The starting design is an antibody Fv, made of a heavy chain (HC) and a light chain (LC), set against a helical face of a rhodanese domain-containing protein from unclassified Bacteroidota. Nothing here is measured in a lab: the structures and the effect of every change are computational predictions.

Target sequence: MIYDKIITPLQLKKKIANEDELFIIDTRENTSFLKPIDSAIRLPASKIMEKLDTLPKEKPIILYCSHGVDSFFLMNILITEYGYTDVYSLKSGLEGWHKFIEKGAQ

Starting design: VH: QVQLVQSGAEVKKPGASVKVSCKASGYTFTKYLIHWVRQAPGQGLEWMGWIYPRSGFTNFAQIFQGRVTLTRDTSISTAYMDLNRLKSDDTAVYYCARNPFSLGKNRKFIIDVWGAGTTVTVSS VL: DIQMTQSPSSLSASVGDRVTITCQASQDIDTYVNWYQQQPGKAPKLLIYDASTLETGVPSRFSGSGSGTDFTFTISSLQPEDIGTYYCQQNYLTYTFGGGTKLEIK

Structure prediction before any mutation:
């Protein structure tokens, strides 16, 4: 279900801990001042839109951007138009992730 | 030519429900969001929600959560808005509107084409 | 939901005046803001998207600026045809409008 594909930072942390192969994709057009999630591959949303059929289809994919808007729509397109079944979007993006990690470091 | 044709005016009593239709033509219905926006007499624009017709995914303004249902029939390129438990302050013109979008460098999330509106009057 | 606080609610100005309208978002929404003009009896018309980008065919006297929470819309030299109500709208996955600014010509 598409609603289950919008995941929280806690859910992502659990996926990272439990999955051997997980594609985390940083879709930001500009790699601003925020540090990317560890092990993320940077692939800007504009480049993904140019070649949607190049992403792995059999591996879990986690898309994120700064705030979760671009990654949400990318996830929808991949699922609804290109047959992806294991694609997720990080709720609130990288900003939400850093807030979550900051709290967990206490 | 892109068009959104809405169903006709409705008069309802408090407590009733209304269903407004919005038939799209001139573009690929499943690829663009459809918004529902209302405007009460003399008041501003109030966003109610959107539907992504391809997936059926919906998002709503919190004030309408539990009262509004957005649906579509992709076979006839038509979106629907159902509003239940009507109150007198639901009296408004209800618009459907199309939202093309692009991501990344050319980021653009806009409402570009509006239906003509459907007047819903709620009176006792 | 993200609230958009728009100021002023009404404004009266003379032809040639510089007009400024502001919107404040209840949280950081980056540049996910559009500005619309609604003339009496007509559907809203997009003027500015992504906070500052002028829509095709819109006169250059209209401009927008801001990011984060504070956004400004400006008409550099008011014209008679600019009468109407102006709305900011956030589009950070929800699409709430500001309360509107009714602009009249004195």
């Amino acid at each position: 279900m598409i609603y289950d594909k919008i995941i929280t930072p806690l859910q992502l942390k659990k996926k990272i801990a439990n999955e051997d192969e997980l594609f985390i994709i940083d879709t930001r057009e500009n790699t601003s001042f925020l540090k990317p999630i560890d092990s993320a591959i940077r692939l800007p949303a504009s480049k993904i839109m140019e070649k949607l059929d190049t992403l792995p289809k059999e591996k879990p994919i986690i898309l994120y951007c700064s705030h979760g808007v671009d990654s949400f729509f990318l996830m929808n397109i991949l699922i609804t138009e290109y047959g992806y079944t294991d694609v997720y979007s990080l709720k609130s993006g990288l900003e939400g992730w850093h807030k979550f990690i900051e709290k967990g470091a206490q | 030519q892109v068009q959104l044709v809405q169903s006709g005016a409705e008069v309802k009593k408090p407590g009733a429900s209304v269903k407004v239709s919005c038939k799209a033509s001139g573009y690929t219905f499943t690829k663009y969001l459809i918004h529902w926006v209302r405007q009460a007499p003399g008041q501003g624009l109030e966003w109610m929600g959107w539907i992504y017709p391809r997936s059926g995914f919906t998002n709503f303004a919190q004030i309408f959560q539990g009262r509004v249902t957005l649906t579509r029939d992709t076979s006839i390129s038509t979106a629907y808005m159902d509003l239940n438990r009507l109150k007198s302050d639901d009296t408004a013109v209800y618009y459907c509107a199309r939202n093309p979008f692009s991501l990344g460098k050319n980021r653009k999330f806009i409402i570009d084409v509006w239906g003509a509106g459907t007047t819903v009057t709620v009176s006792s | 939901d993200i609230q958009m606080t728009q100021s002023p609610s009404s404004l009266s100005a003379s032809v040639g005046d510089r007009v400024t309208i502001t919107c404040q978002a209840s949280q950081d929404i980056d540049t996910y803001v559009n500005w619309y003009q609604q003339q009496p009896g007509k559907a809203p018309k997009l003027l500015i998207y992504d906070a500052s980008t002028l829509e095709t065919g819109v006169p250059s006297r209209f401009s927008g600026s801001g990011s984060g929470t504070d956004f400004t819309f400006t008409i550099s030299s008011l014209q008679p045809e600019d009468i109407g109500t102006y709305y900011c709208q956030q589009n950070y996955l929800t699409y709430t409008f500001g309360g509107g600014t009714k602009l009249e010509i004195k």

Numbering runs sequentially along each chain, and residues without an HC or LC label belong to the target. CDR-H3 (including HC F101, L103 and F109) gathers around F73 and its neighbours V69, D70 and L74, with HC L33 joining from CDR-H1. CDR-H2 (including HC W50, Y52, R54 and F57) covers F72, N76, T80 and the N-terminal region around Y3. CDR-L1 (LC D30 and Y32) and CDR-L3 (LC Y92 and L93) meet H67, V69 and F72. This design is the current lead until a mutant outperforms it.

What happens with HC R to G at position 54 and G to K at 104, plus LC Y to I at 32 and L to N at 93?

Result: The mutant is predicted to bind far worse, and the model cannot place it reliably. In the lead, LC L93 lies against V69 and F72, greasy partners ill suited to asparagine. HC G104 hydrogen bonds to D70 through its backbone, which a lysine might disturb.

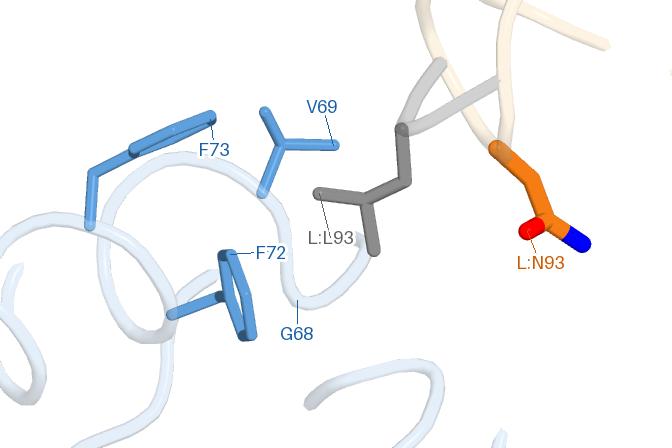
LC L to N at 93, overlaid on the lead's pose near V69 and F72, with the old side chain gray, the new one orange and target residues blue. In every panel, a dashed line is a polar contact in that particular model; the text counts only contacts that most of the models share.

How about HC Y to T at position 52, T to M at 58 and L to R at 103, with LC Y to W at 32?

Result: Predicted binding is far worse, with no dependable pose. Methionine lacks the hydroxyl of HC T58, a hydrogen-bond partner of Y3. Arginine brings charge to where HC L103 touches F73 and L74, a plausible cost despite the nearby D70.

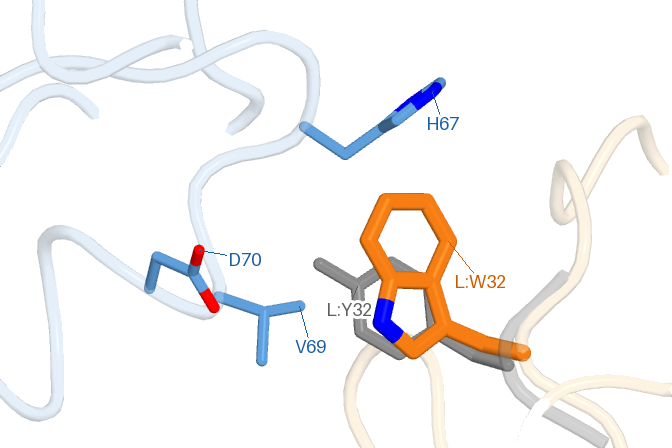
LC Y to W at 32, overlaid on the lead's pose beside H67, V69 and D70.

What comes of HC F to E at position 57, F to I at 101 and L to V at 103, with LC Y to R at 32?

Result: This mutant is also predicted to bind far worse, and its placement is uncertain. HC F57 normally nestles among I2, Y3, I6 and F72, an unwelcoming setting for glutamate. The other replacements shrink or charge side chains that cover F73 and V69.

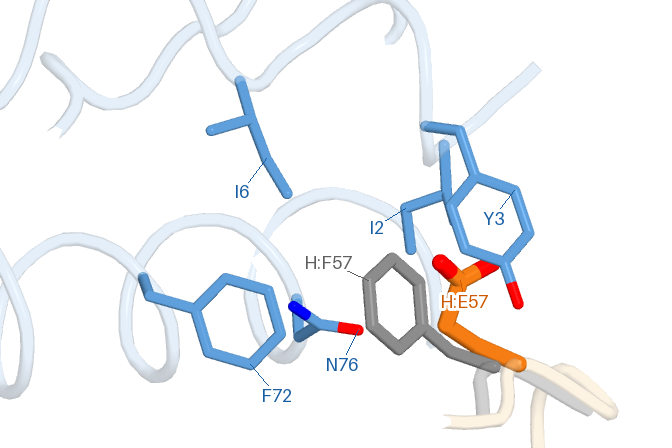
HC F to E at 57, overlaid on the lead's pose among I2, Y3, I6 and F72.

What about HC F to V at position 57, L to I at 103 and K to S at 105, with LC D to N at 28?

Result: It is predicted to bind worse. HC I103 keeps the leucine's partners and adds M49, and LC N28 removes a negative charge near E95. However, HC V57 no longer reaches I2 or I6, HC S105 lets go of E29, and both LC Y32 and LC Y92 leave V69. The lost nonpolar cover may outweigh the gains.

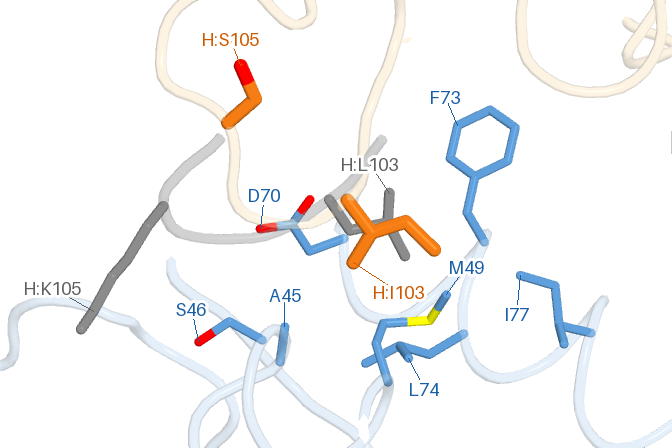
HC L to I at 103 and K to S at 105, shown with M49, D70, F73 and L74.

What do HC R to H at position 54 and F to L at 109 do together?

Result: The pair is predicted to bind far worse, leaving no trustworthy pose. HC R54 had rested on T80, while HC F109 spanned V69 and F73. Leucine may be too small for that span, though either replacement could be responsible.

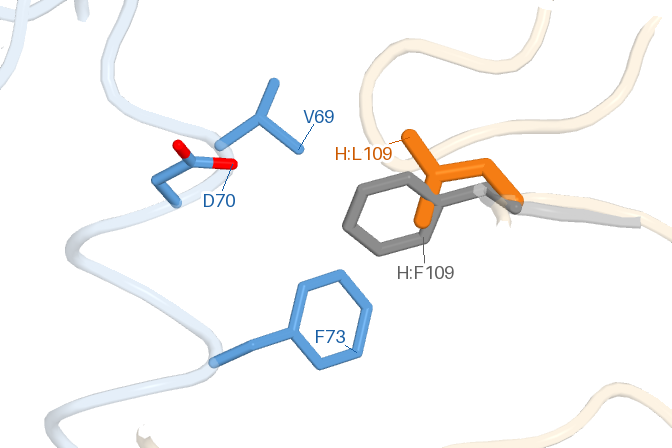
HC F to L at 109, overlaid on the lead's pose by V69, D70 and F73.

How does the design take HC G to R at position 104 and F to M at 109, with LC Y to F at both 32 and 92?

Result: The prediction is far worse binding, without a clear docking position. The LC rings survive but lose their hydroxyls, and LC Y92 had hydrogen bonded to the H67 backbone. CDR-H3 meanwhile gives up a flexible glycine at D70 and a ring against F73.

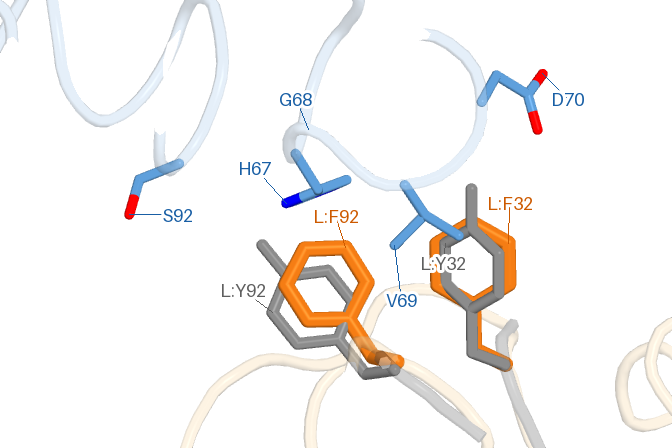
LC Y to F at 32 and 92, overlaid on the lead's pose around H67 and V69.

What if the HC takes Y to F at position 52 and F to T at 101?

Result: Binding is predicted to be far worse, and the pose is unresolved. The first replacement only removes a hydroxyl from the ring beside N76. The second trades a ring against F73 for a small polar group, which looks more disruptive, but the effects cannot be separated.

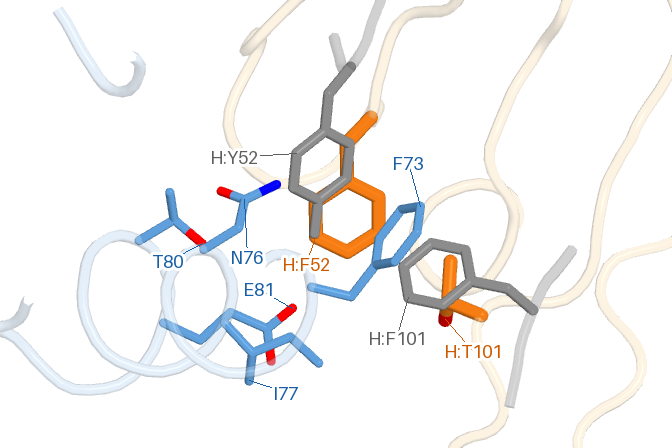
HC Y to F at 52 and F to T at 101, shown with F73, N76 and I77.

And HC L to V at position 33, with LC Y to N at 92?

Result: This mutant is predicted to bind about as well as the current lead, which stays in place. HC V33 still reaches F73, and LC N92 still touches V69. The tyrosine's hydrogen bond to H67 disappears, but the LC D28 backbone forms one to that histidine, perhaps compensating.

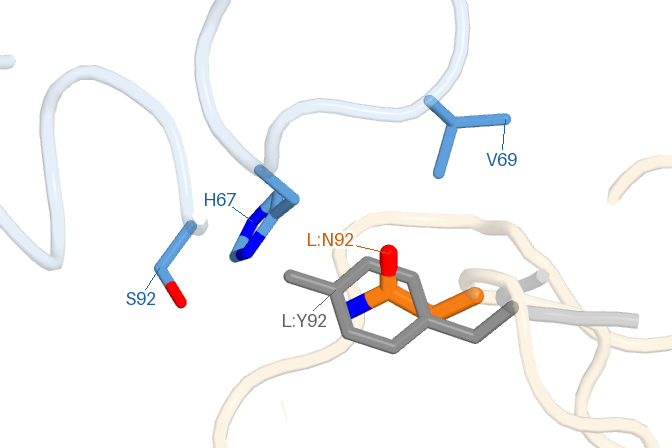
LC Y to N at 92, near H67, V69 and S92.

What follows from HC F to L at positions 57 and 109, with LC Y to N at 32 and 92?

Result: Predicted binding is worse. HC L57 leaves the N-terminal region and sits by F72, F73 and N76, while the other replaced residues make no lasting contact. All of those had covered V69, suggesting that it matters to keep some rings around this valine.

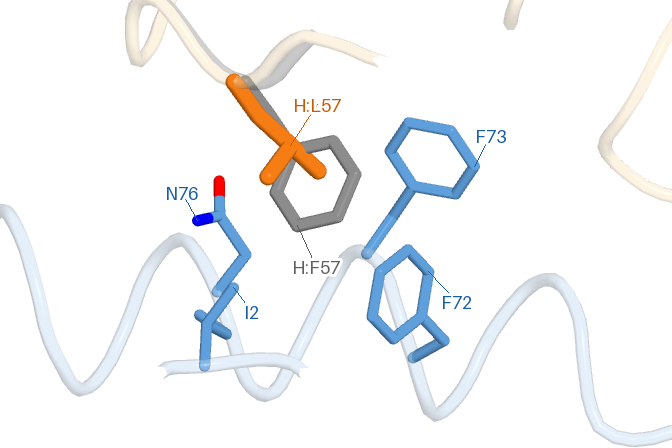
HC F to L at 57 near F72, F73 and N76, with the earlier binder overlaid on the new pose.

How about HC G to D at position 56, F to V at 101 and L to F at 103, with LC Y to R at 92?

Result: The mutant is predicted to bind far worse and finds no convincing pose. HC G56 had no regular target contact, so contacts say little about that replacement. Around F73 one side chain shrinks as another grows, and a charge replaces the ring beside H67 and V69.

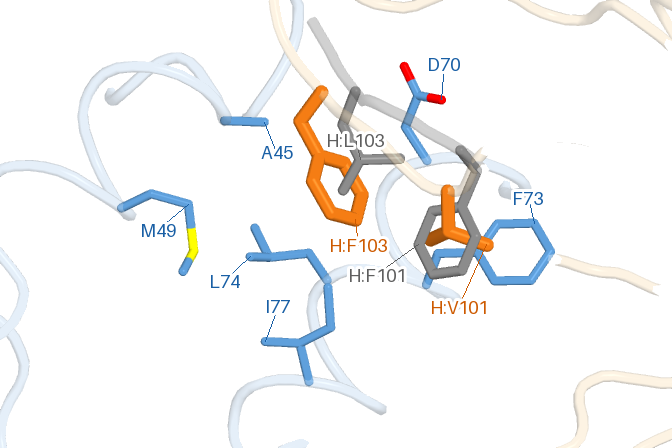
HC L to F at 103 and F to V at 101, shown with F73, L74 and I77.

What happens when the LC alone changes, with D to P at position 28, Y to W at 32, Y to R at 92 and L to F at 93?

Result: Far worse binding is predicted, with no reliable placement. The like-charge pairing of LC D28 with E95 is gone, but the side chains surrounding V69 all become bulkier or charged. Crowding is one possible explanation.

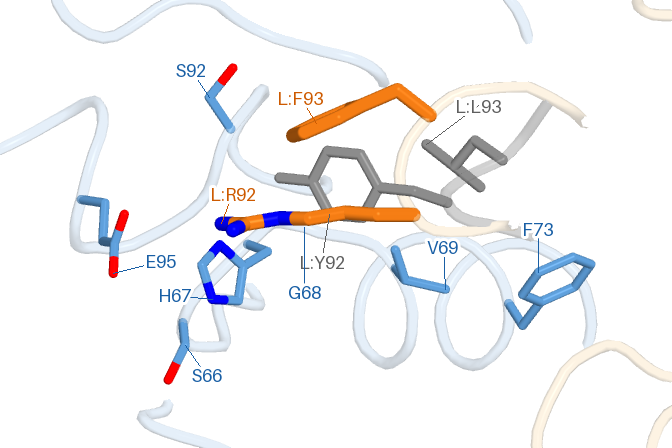
LC Y to R at 92 and L to F at 93, overlaid on the lead's pose near H67, V69 and F73.

What about HC W to L at position 50, Y to R at 52 and L to F at 103, with LC D to Y at 30?

Result: This mutant is predicted to bind better and becomes the current lead, carrying all four replacements forward. HC R52 lies along I77 and forms a salt bridge with E81, which tyrosine cannot do. HC F103 keeps D70, F73 and L74 and extends to A45, S46, M49 and I77, apparently filling more of a largely nonpolar pocket. LC Y30 touches E95 as well as H67, though HC L50 loses F72.

No single replacement can take the credit. HC F103 also appeared in an earlier, much weaker prediction, so its companions matter.

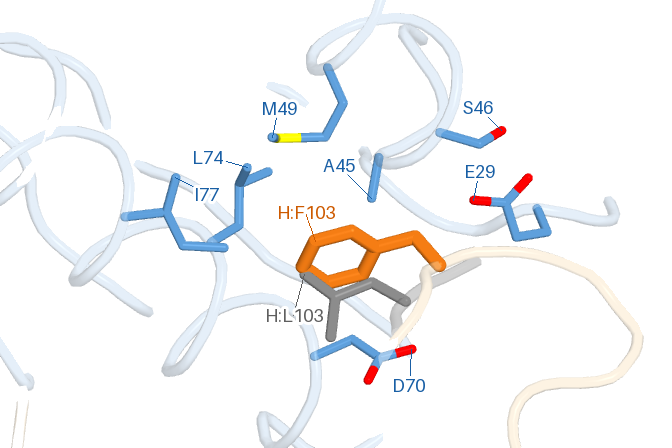
HC L to F at 103, among A45, S46, M49, L74 and I77.

From this lead, what comes of HC R to L at position 52, S to T at 55, F to Y at 57 and F to L at 103?

Result: It is predicted to bind worse. HC T55 stays against E81, and HC Y57 trades F72 for F73. HC L52 keeps I77 but cannot form the salt bridge, while HC L103 retains only A45 and L74. Those losses are the likeliest causes.

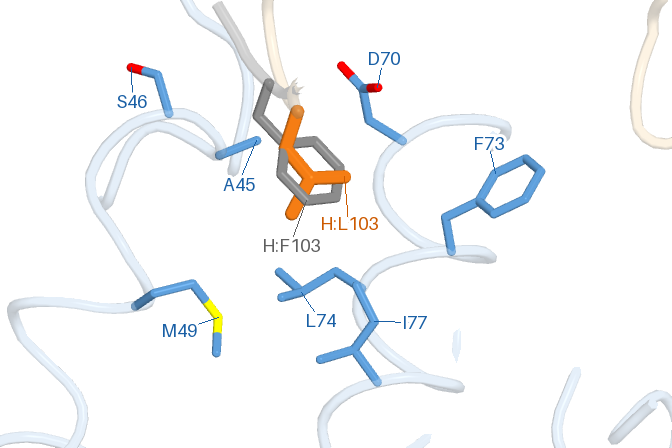
HC F to L at 103, shown with A45, F73, L74 and I77.

What does HC F to I at position 103 do alongside LC Y to F at 92?

Result: The pair is predicted to bind far worse, and the antibody docks differently. HC I103 reaches just A45, F73 and L74, while LC F92 leaves H67 and V69 for F72, F73 and N76. Losing bulk at one site and a hydroxyl at the other may loosen the original arrangement.

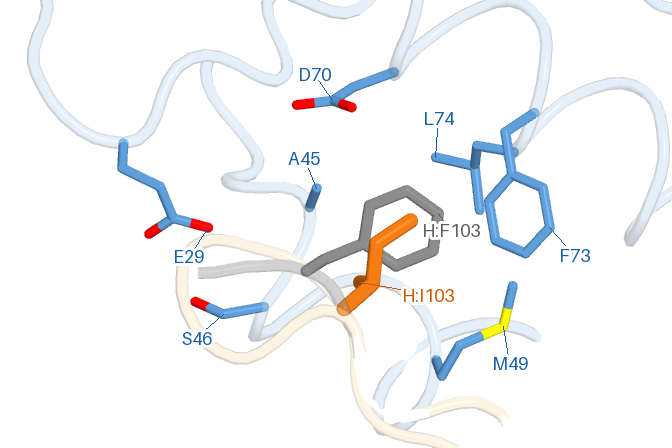
HC F to I at 103, near A45, M49, F73 and L74.

How about HC F to D at position 103 and F to L at 109, with LC Y to F at 92 and Y to Q at 95?

Result: Predicted binding is far worse. HC D103 only grazes M49 and I77, as might be expected of an acid facing a greasy pocket edged by D70. HC L109 hardly reaches V69, LC F92 loses the hydrogen bond to H67, and LC position 95 remains out of contact. A new salt bridge from HC K105 to E50 does not make up the difference.

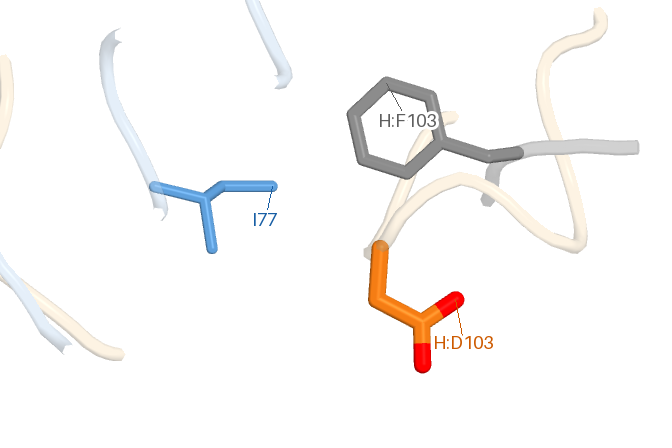
HC F to D at 103 beside I77, with the earlier binder overlaid on the new pose.

What happens with HC F to M at position 57 and F to L at 103, plus LC Y to F at 30 and Y to E at 92?

Result: The mutant is predicted to bind far worse, and no pose can be trusted. It removes rings from beside F72 and from the L74 pocket, and puts an acid where LC Y92 covered V69. Each could contribute.

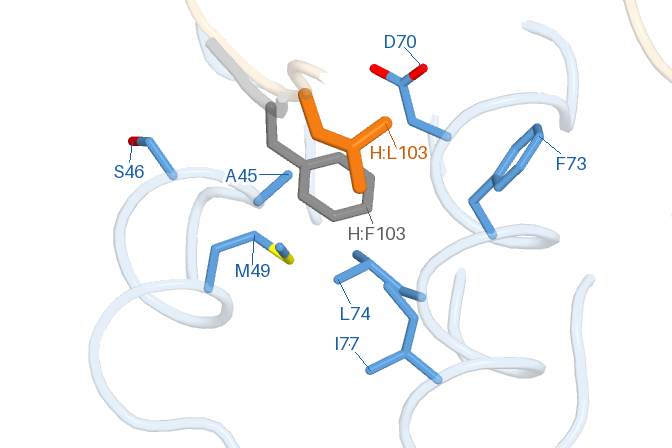
HC F to L at 103, shown with A45, M49, F73 and L74.

And HC R to Y at position 52, F to V at 101 and F to L at 103, with LC I to V at 29?

Result: Binding is predicted to be worse, and the pose shifts. HC Y52 touches I77, T80 and E81 but has no charge for a salt bridge. HC V101 loses F73 and HC L103 disengages, suggesting that the smaller side chains anchor CDR-H3 less well. LC position 29 has no regular contact either way.

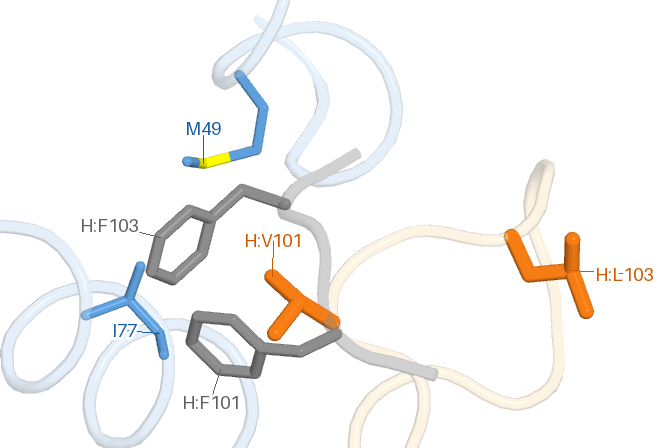
HC F to L at 103 and F to V at 101 near M49 and I77, with the earlier binder overlaid on the new pose.

What do HC L to W at position 50 and F to Y at 109 do together?

Result: This mutant is predicted to bind better, and both replacements are kept. The restored HC W50 covers F72 and F73, which leucine did not steadily reach. HC Y109 holds V69, regains F73 and hydrogen bonds to D70, a good chemical match for a greasy patch with an acid at its edge. HC R52 also gains hydrogen bonds to N76 and T80. The gain belongs to the pair, since neither replacement appears alone.

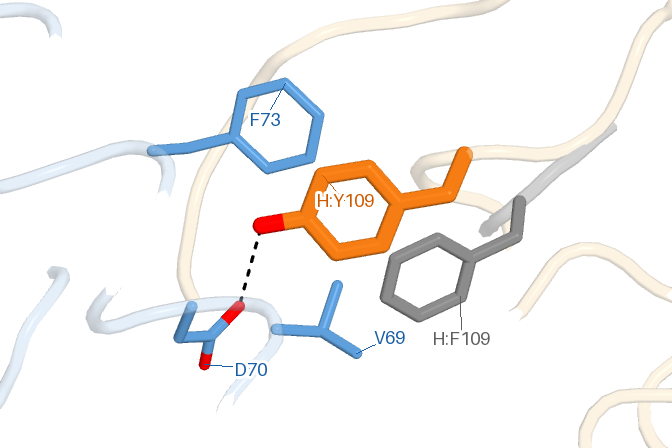
HC F to Y at 109, beside V69, D70 and F73.

That mutant is the best overall, with a confidently modelled interface, and is predicted to bind far better than the start. Its net changes are HC Y to R at position 52, L to F at 103 and F to Y at 109, plus LC D to Y at 30.

Final design: VH: QVQLVQSGAEVKKPGASVKVSCKASGYTFTKYLIHWVRQAPGQGLEWMGWIRPRSGFTNFAQIFQGRVTLTRDTSISTAYMDLNRLKSDDTAVYYCARNPFSFGKNRKYIIDVWGAGTTVTVSS VL: DIQMTQSPSSLSASVGDRVTITCQASQDIYTYVNWYQQQPGKAPKLLIYDASTLETGVPSRFSGSGSGTDFTFTISSLQPEDIGTYYCQQNYLTYTFGGGTKLEIK

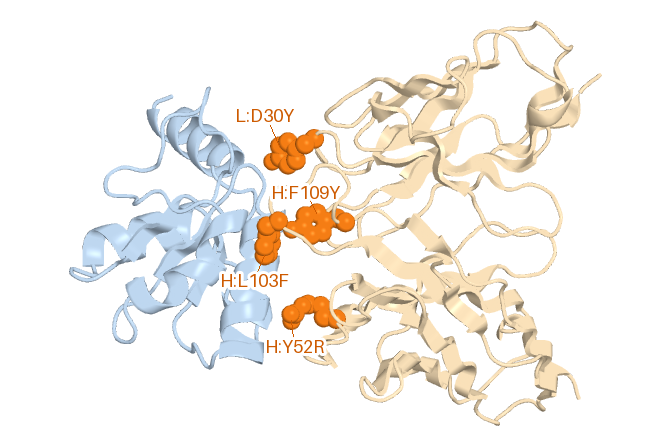
The whole final complex, with the target pale blue, the binder pale orange and side chains that differ from the start as orange spheres.

So what does this target want from a binder? The predictions favor aromatic cover over V69, F72 and F73, supplied by HC W50, F101 and Y109, with HC F103 reaching toward A45, L74 and I77. HC F57 adds a ring by I2 and Y3, and LC L93 gives nonpolar support at V69 and F72.

Around that core, they favor matched polar partners: HC R52 for E81, N76 and T80, and HC K108 and the HC Y109 hydroxyl for D70. Tyrosines at LC 30, 32 and 92 suit the H67 edge, although asparagine at LC 92 is tolerated in one combination.

The predictions disfavor mutants that shrink the rings at HC 57, 101, 103 or 109, put charge into the nonpolar contacts, or give up the E81 salt bridge. Because every mutant combines replacements, these patterns are firmer than any verdict on a single residue.